Q: The target is an ADF-H domain-containing protein from sordariomyceta, possibly just one domain of it: MSGLDTPDILAAYDDVRNDKKDTNWMLLSYAAAVGNKLTLTQTGTGGLGELVGALDDEQVQYGYVRIEYANDKESTRVKFVLIVWIGKNTKVMRKARVSVESGDVKKALQHHHLAITAEERSELKEDDLVKLLRKSGGADYNGGRG

The starting minibinder is: SNVDKEEVLGLSDEEAIAVFKQLRKELRKKGDKAGVAITTKYLNKYIAVVESEGKSQRALRAYKMILFQLLAAQ

Predicted complex (target, then binder):
Amino acid sequence: MSGLDTPDILAAYDDVRNDKKDTNWMLLSYAAAVGNKLTLTQTGTGGLGELVGALDDEQVQYGYVRIEYANDKESTRVKFVLIVWIGKNTKVMRKARVSVESGDVKKALQHHHLAITAEERSELKEDDLVKLLRKSGGADYNGGRG
Amino acid sequence: SNVDKEEVLGLSDEEAIAVFKQLRKELRKKGDKAGVAITTKYLNKYIAVVESEGKSQRALRAYKMILFQLLAAQ
Repeated sequence: MSGLDTPDILAAYDDVRNDKKDTNWMLLSYAAAVGNKLTLTQTGTGGLGELVGALDDEQVQYGYVRIEYANDKESTRVKFVLIVWIGKNTKVMRKARVSVESGDVKKALQHHHLAITAEERSELKEDDLVKLLRKSGGADYNGGRG
Repeated sequence: SNVDKEEVLGLSDEEAIAVFKQLRKELRKKGDKAGVAITTKYLNKYIAVVESEGKSQRALRAYKMILFQLLAAQ
């Protein structure tokens, strides 16, 4: 019913995770004012900043983005972030249902290193997210940078 | 982060209560602390509008009970 297994969503999810593809973000939006069906509304190649520019203050949206950052001077890390966006002018029942409906998105876009819920664009600064990703990189336990 | 007063006043209390009860049920089943925080945030704001605009006292008590039950489940 949420529509997360449609061919275009699955293909975009594959593209963002594929290091041979330029696509590095995708955006899911609700198909209608009522109901929980999600559709793929955008993809892009311009990284987190481009994704944040596409967010709409009148909607709940789900972003998925590939972030690359320096591990040290010789290597880079690639991490994936799921963004649960709650636009400030979204209907109250849509906002309240995010708690449950974001769970379906997290399961469908399972390969992510960080999931963040944001209501303001200032919560989605790349430097801040990289800091969080370095902390969560503790699952790999490698040498002091996170 | 806004809860629209016109939206709240236009919603049936019976329908809104059903929605929040269903969310409480699903969140308790999963034990999802982050999800509880999201729902309680918007339920609190919803309650504030209901209270300030003088909607039904019976409905207000129902909303507050749901909020209490969500917070107690943590």

A: All structures and binding outcomes here are computed predictions, and none has been measured.

Q: The first design is p.Ser1Pro/p.Val19Met. Binder Ser1 only grazes target Lys88, Lys95 and Glu119, while Val19 rests against target Met93 and Arg97. What happens?

A: It is far less likely to bind, by the model, and has no reliable pose. Methionine may be too long for its space, but either swap could be responsible.

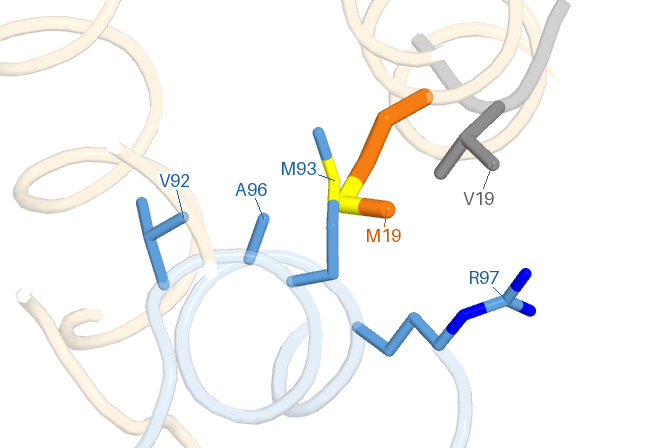
Overlay of p.Val19Met near target Val92, Met93, Ala96 and Arg97, with the old side chain gray, the new one orange and target residues blue. Only one of the repeated predictions is pictured each time, with dashes for its possible hydrogen bonds; the text follows the consensus of the predictions, so the two can differ.

Q: What about p.Leu27Tyr/p.Tyr42Gln? Binder Leu27, in helix 2, touches target Ser99 and Val100. Tyr42, in helix 3, lies against target Ile86, Lys95 and Ala96 and hydrogen-bonds to Glu119.

A: This ranks far lower. Tyr27 keeps leucine's contacts and adds a hydrogen bond to the target's Ala96 backbone. Gln42 touches target Val92, Lys95 and Ala96 but loses Ile86 and Glu119. A polar amide may suit that largely nonpolar patch poorly.

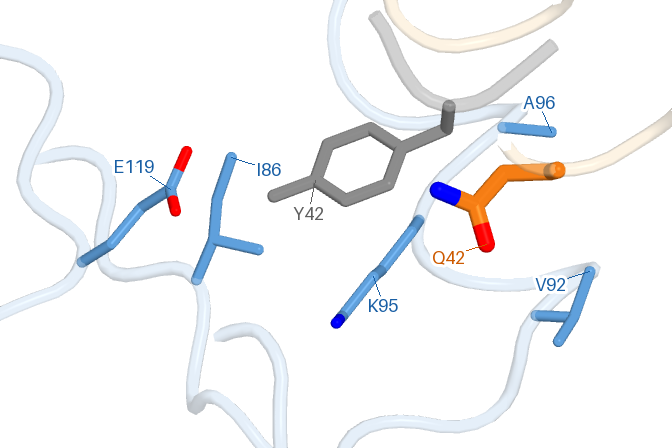
The p.Tyr42Gln swap among target Ile86, Val92, Lys95, Ala96 and Glu119.

Q: In p.Phe20Ala/p.Lys41His, the binder's old phenylalanine covers target Met93 and Ala96, and its lysine forms a salt bridge with target Glu119. How does it fare?

A: It ranks lower, in a different pose. Neither new residue holds a steady contact, probably because alanine lacks the ring's reach and histidine is shorter than lysine and mostly uncharged.

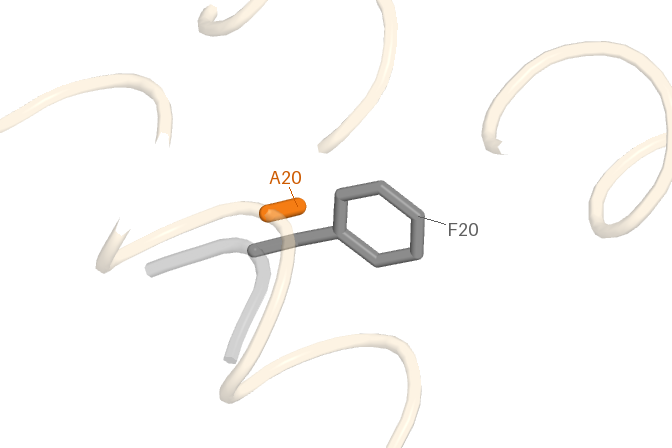
Overlay of p.Phe20Ala, with no target residue near enough to draw.

Q: And p.Lys5Glu/p.Gln69Lys? Binder Lys5, in helix 1, and Gln69, in helix 4, have no steady target contact.

A: By the model, it is less likely to bind, and it docks differently. The new residues make no steady contact either, so the contacts do not explain this.

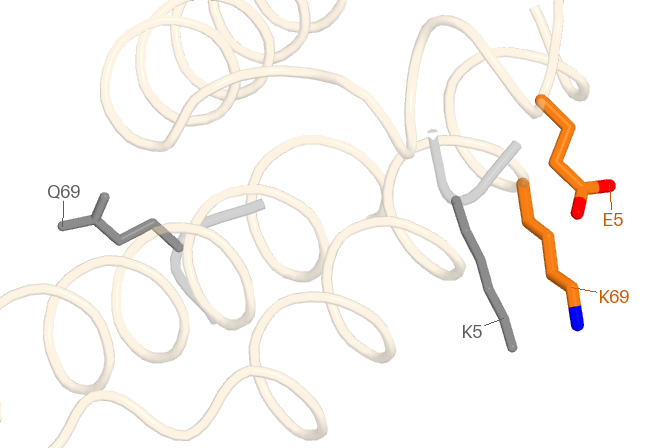
Overlay of p.Lys5Glu/p.Gln69Lys, with no target residue close enough to show.

Q: Next is p.Leu23Val/p.Thr39Val. Binder Leu23 meets target Ala96, Arg97 and Val100, and Thr39 hydrogen-bonds to target Ser99 and the Ala96 backbone.

A: It ranks higher and becomes the parent sequence. Val23 touches only target Val100, and Val39, lacking a hydroxyl, just brushes Ala96 and Ser99. Elsewhere, binder Ala16 reaches target Met93, Gly35's backbone bonds to target Ser99, and Ile38 moves to target Thr117. The smaller residue at 23 may let the helices settle better, though neither swap can be credited alone.

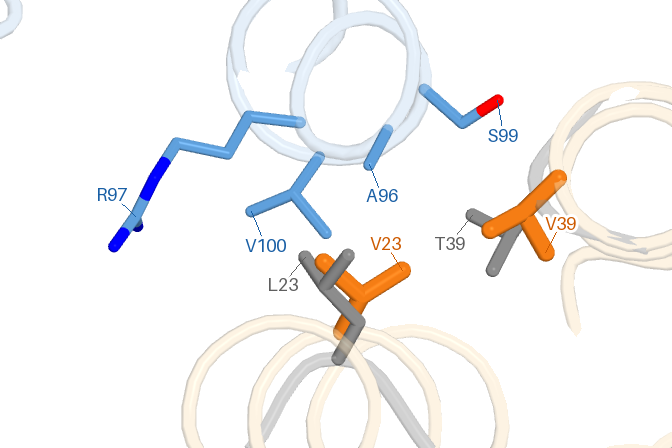
The p.Leu23Val/p.Thr39Val swaps beside target Ala96, Arg97, Ser99 and Val100.

Q: What does p.Asn2Tyr/p.Val23Tyr do? Binder Asn2, in the opening loop, has a backbone hydrogen bond with target Lys95, and Val23 touches target Val100.

A: The design ranks far lower and takes another pose. Tyr2 skims target Lys91, and Tyr23 ends up on target Val92. A ring may be too bulky at 23.

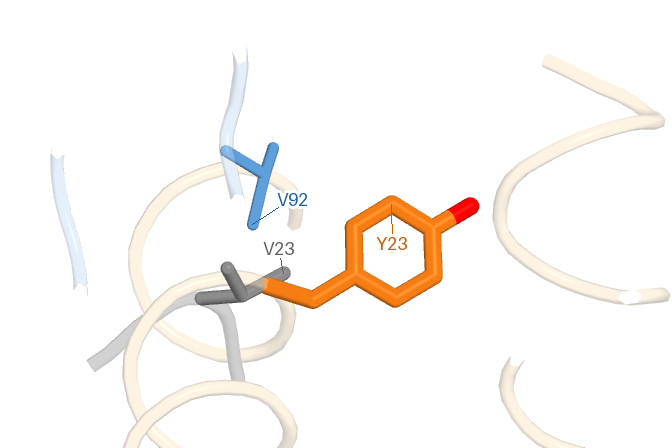
Overlay of p.Val23Tyr near target Val92.

Q: Consider p.Glu7Asp/p.Tyr42Leu. Binder Glu7, in helix 1, leans on target Lys91 and Val92 and hydrogen-bonds to the Val92 backbone. Tyr42 now touches target Ile86 and Lys95 and bonds to Glu119.

A: This is more likely to bind, by the model, and both swaps join the parent sequence. Asp7 keeps glutamate's contacts, while Leu42 nestles against target Val92, Lys95 and Ala96. Binder Asn2 gains hydrogen bonds to target Lys88 and Asn89, although the binder's Lys41 salt bridge and Gly35 bond disappear. Leucine plausibly fits the nonpolar patch well, and the shorter acid may draw the loop closer.

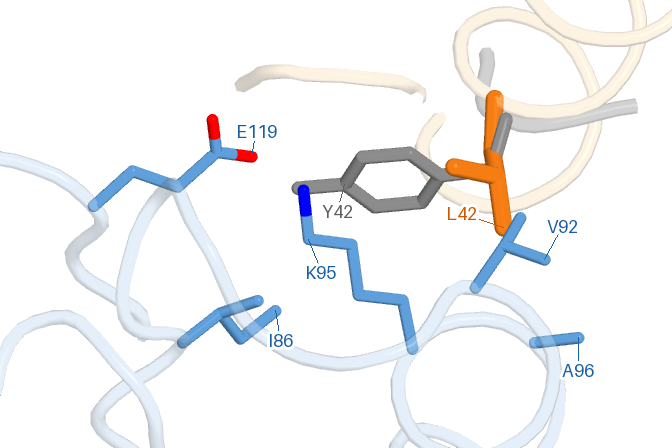
The p.Tyr42Leu swap with target Ile86, Val92, Lys95, Ala96 and Glu119.

Q: How about p.Leu11Phe/p.Glu26Lys? Binder Leu11, in a loop, sits on target Met93, and Glu26, in helix 2, on target Val100.

A: It ranks far below the parent sequence, with no dependable pose. The ring could crowd target Met93, or the charge reversal could be unfavorable.

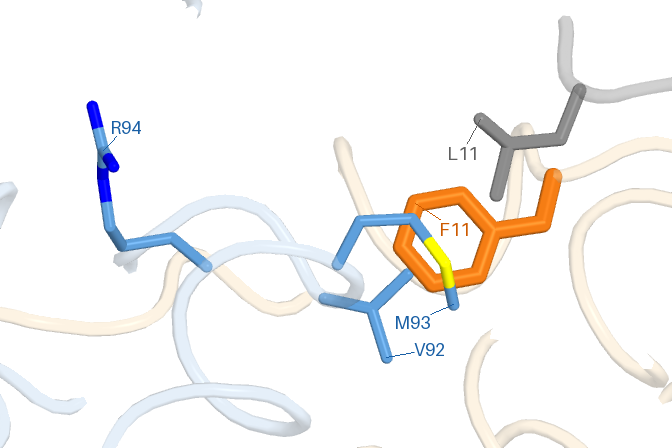
Overlay of p.Leu11Phe near target Val92, Met93 and Arg94.

Q: Now p.Asn2Leu/p.Leu27Gly. Binder Asn2 hydrogen-bonds to target Lys88, Asn89 and Lys95, and Leu27 lies against target Ser99 and Val100.

A: Binding is far less likely, by the model. Leu2 touches target Lys95 and keeps that backbone bond but loses the other two, and Gly27 hardly reaches target Val100. A new salt bridge from binder Asp32 to target Lys106 apparently cannot offset losing both polar anchoring and nonpolar cover.

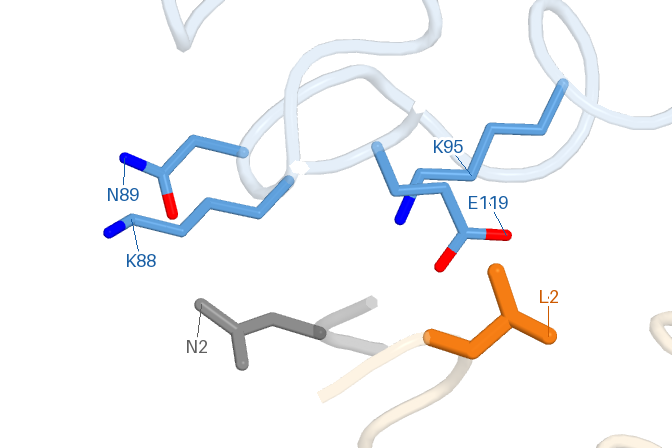
The p.Asn2Leu swap beside target Lys88, Asn89, Lys95 and Glu119.

Q: What follows from p.Val3Ala/p.Val19Ile? Binder Val3 contacts target Val92, and Val19 contacts target Met93 and Arg97.

A: The design ranks far lower, and its placement is uncertain. Alanine offers less nonpolar surface, while isoleucine, like methionine earlier, may overfill position 19.

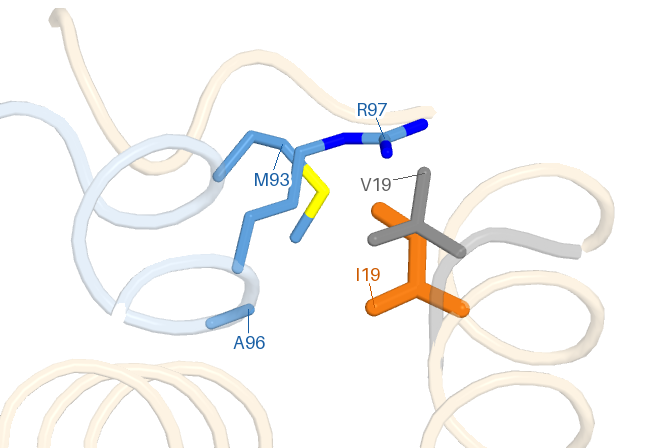
Overlay of p.Val19Ile near target Met93, Ala96 and Arg97.

Q: Take p.Asp7Leu/p.Leu27Ala. Binder Asp7 touches target Lys91 and Val92 and bonds to the Val92 backbone, while Leu27 covers target Ser99 and Val100.

A: By the model, it is far less likely to bind, and no trustworthy pose emerges. Leucine's side chain cannot accept a hydrogen bond, and alanine may leave target Val100 too exposed.

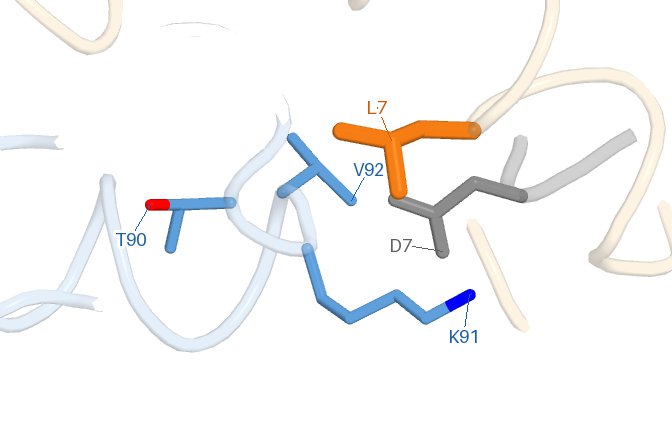
The p.Asp7Leu swap beside target Thr90, Lys91 and Val92.

Q: And p.Asp7Ser/p.Leu27Ala, replacing the same two binder residues with the same contacts?

A: That also ranks far lower, without a reliable pose. Serine can hydrogen-bond but lacks aspartate's reach and charge. Both designs carry Ala27, however, so that swap alone could explain both results.

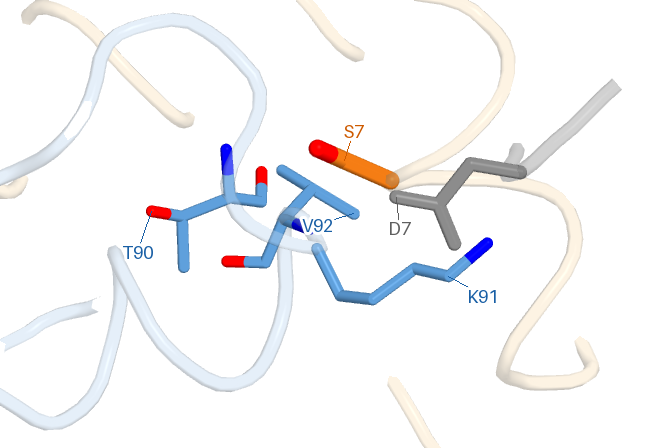
Overlay of p.Asp7Ser near target Thr90, Lys91 and Val92.

Q: Next, p.Ala16Ser/p.Val23Ile, both in helix 2. Binder Ala16 touches target Met93, and Val23 now meets target Arg97 and Val100.

A: It ranks far lower, and the pose shifts. Ser16 only grazes target Met93. Ile23 adds target Ala96, but binder Asn2 loses its bonds to target Lys88 and Asn89. A hydroxyl may be unwelcome beside methionine, or the extra carbon at 23 may nudge the binder aside.

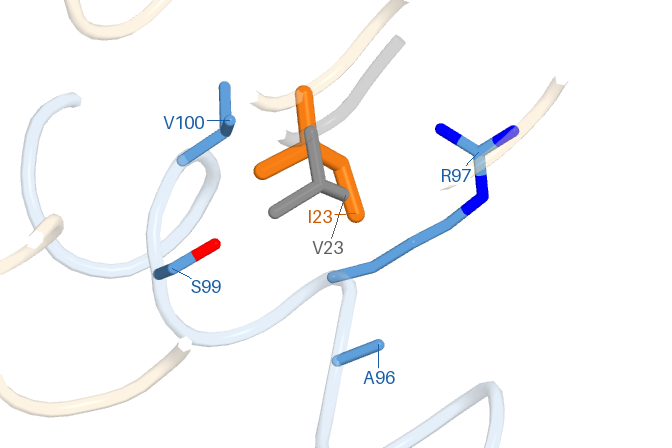
The p.Val23Ile swap among target Ala96, Arg97, Ser99 and Val100.

Q: What about p.Ser1Asn/p.Leu42Ala? In this parent sequence, Ser1 hydrogen-bonds to target Lys95 and, through the backbone, Glu119. Leu42 sits against target Val92, Lys95 and Ala96.

A: The model makes this far less likely to bind. The pose shifts, Asn1 merely brushes target Lys91, Ala42 has no steady contact, and binder Asn2 loses its hydrogen bonds. Alanine is probably too short to fill leucine's place.

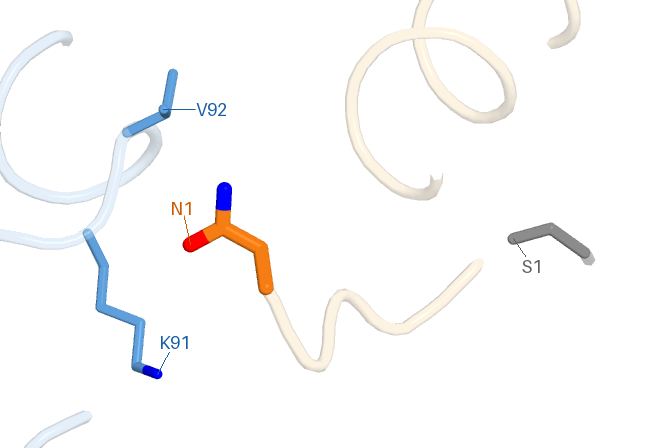
Overlay of p.Ser1Asn near target Lys91 and Val92.

Q: With p.Ala16Val/p.Leu42Ile, the binder positions facing target Met93 and the Val92, Lys95 and Ala96 patch both stay nonpolar. How does it rank?

A: Far lower. The binder docks differently, and neither new residue keeps a steady contact. Both branch right beside the backbone, which suggests that shape matters as well as hydrophobicity.

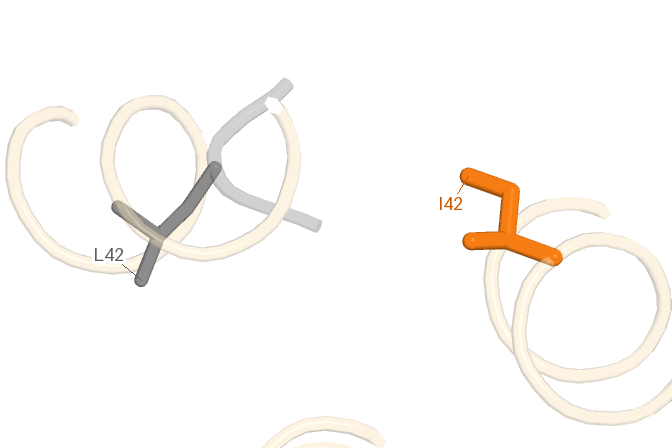
Overlay of p.Leu42Ile, with no target residue within drawing range.

Q: Then p.Glu26Lys/p.Leu42Gln? Binder Glu26 touches target Val100, and Leu42 touches target Val92, Lys95 and Ala96.

A: It is far less likely to bind, by the model. Both new residues keep those neighbors, and binder Lys41 regains its salt bridge to target Glu119. But the pose shifts, and binder Ser1 and Asn2 lose bonds to target Lys95, Lys88 and Asn89. Glutamine may reach the patch without matching its chemistry.

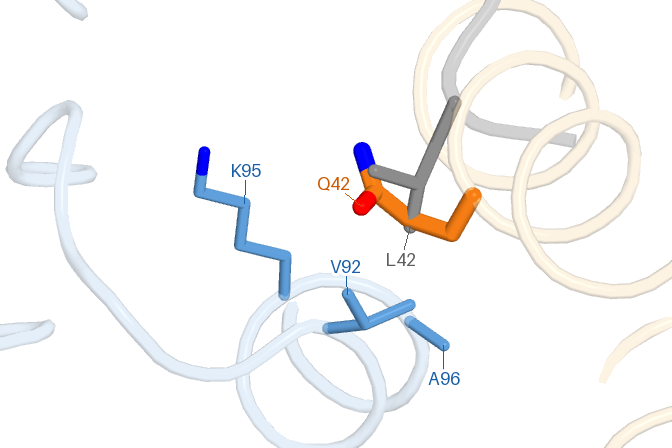
The p.Leu42Gln swap against target Val92, Lys95 and Ala96.

Q: And p.Leu27Phe/p.Leu42Gln? Binder Leu27 covers target Ser99 and Val100, and Leu42 covers that same patch around target Ala96.

A: This ranks far lower too. Phe27 keeps only target Ser99. Gln42 retains leucine's neighbors, yet the pose shifts and the same loop bonds vanish. The repeated pattern points toward Gln42, although it never appears alone.

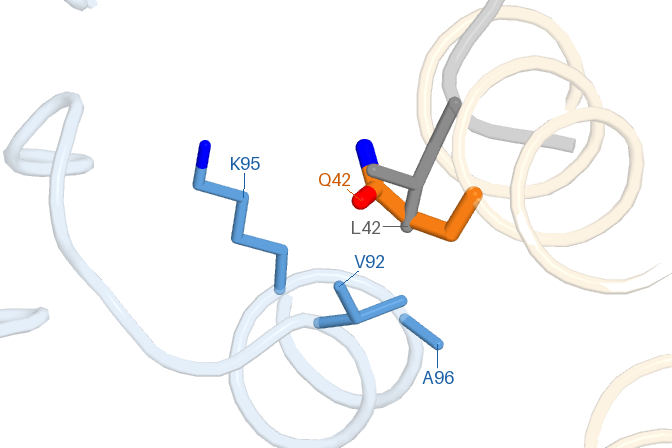
The p.Leu42Gln swap in this design, with target Val92, Lys95 and Ala96.

Q: What happens with p.Ala16Lys/p.Glu26Tyr? Binder Ala16 rests on target Met93, and Glu26 on target Val100.

A: By the model, binding is far less likely, with no credible pose. A long, charged lysine may not fit against methionine, though the tyrosine could also contribute.

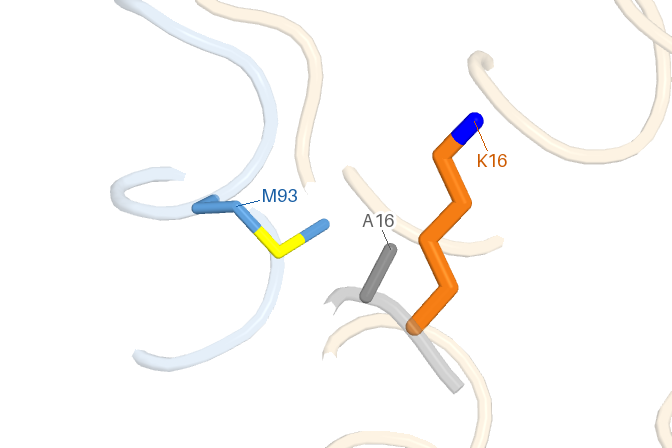
Overlay of p.Ala16Lys near target Met93.

Q: Which design is best overall?

A: The one carrying p.Glu7Asp/p.Leu23Val/p.Thr39Val/p.Tyr42Leu. It ranks far higher than the start, with a confidently predicted interface: SNVDKEDVLGLSDEEAIAVFKQVRKELRKKGDKAGVAIVTKLLNKYIAVVESEGKSQRALRAYKMILFQLLAAQ

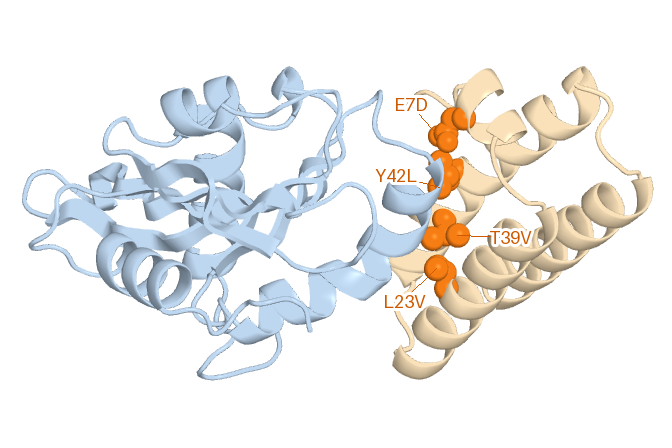
The whole final complex, with the target pale blue, the binder pale orange and the side chains that differ from the start as orange spheres.

Q: What does this target want from a binder?

A: The predictions favor closely fitted nonpolar cover along the target's helical surface from Val92 to Val100. Binder Val3, Leu42 and Tyr46 meet target Val92, with Leu42 also reaching Lys95 and Ala96. Binder Leu11, Ala16, Val19 and Phe20 surround target Met93, while Val23, Glu26 and Leu27 cover target Val100.

They also favor polar anchors at one edge: binder Ser1 and Asn2 bonding to target Lys88, Asn89, Lys95 and Glu119, and an acid at 7 meeting the target's Val92 backbone.

Because the swaps come in pairs, preferences at single positions are inferences. The predictions lean toward alanine at 16, valine at 19 and 23, and leucine at 27 and 42. They count against enlarging 16, 19 or 23, shrinking 20 or 27, placing a ring at 27, using glutamine, alanine or isoleucine at 42, and disturbing the opening loop's hydrogen bonds.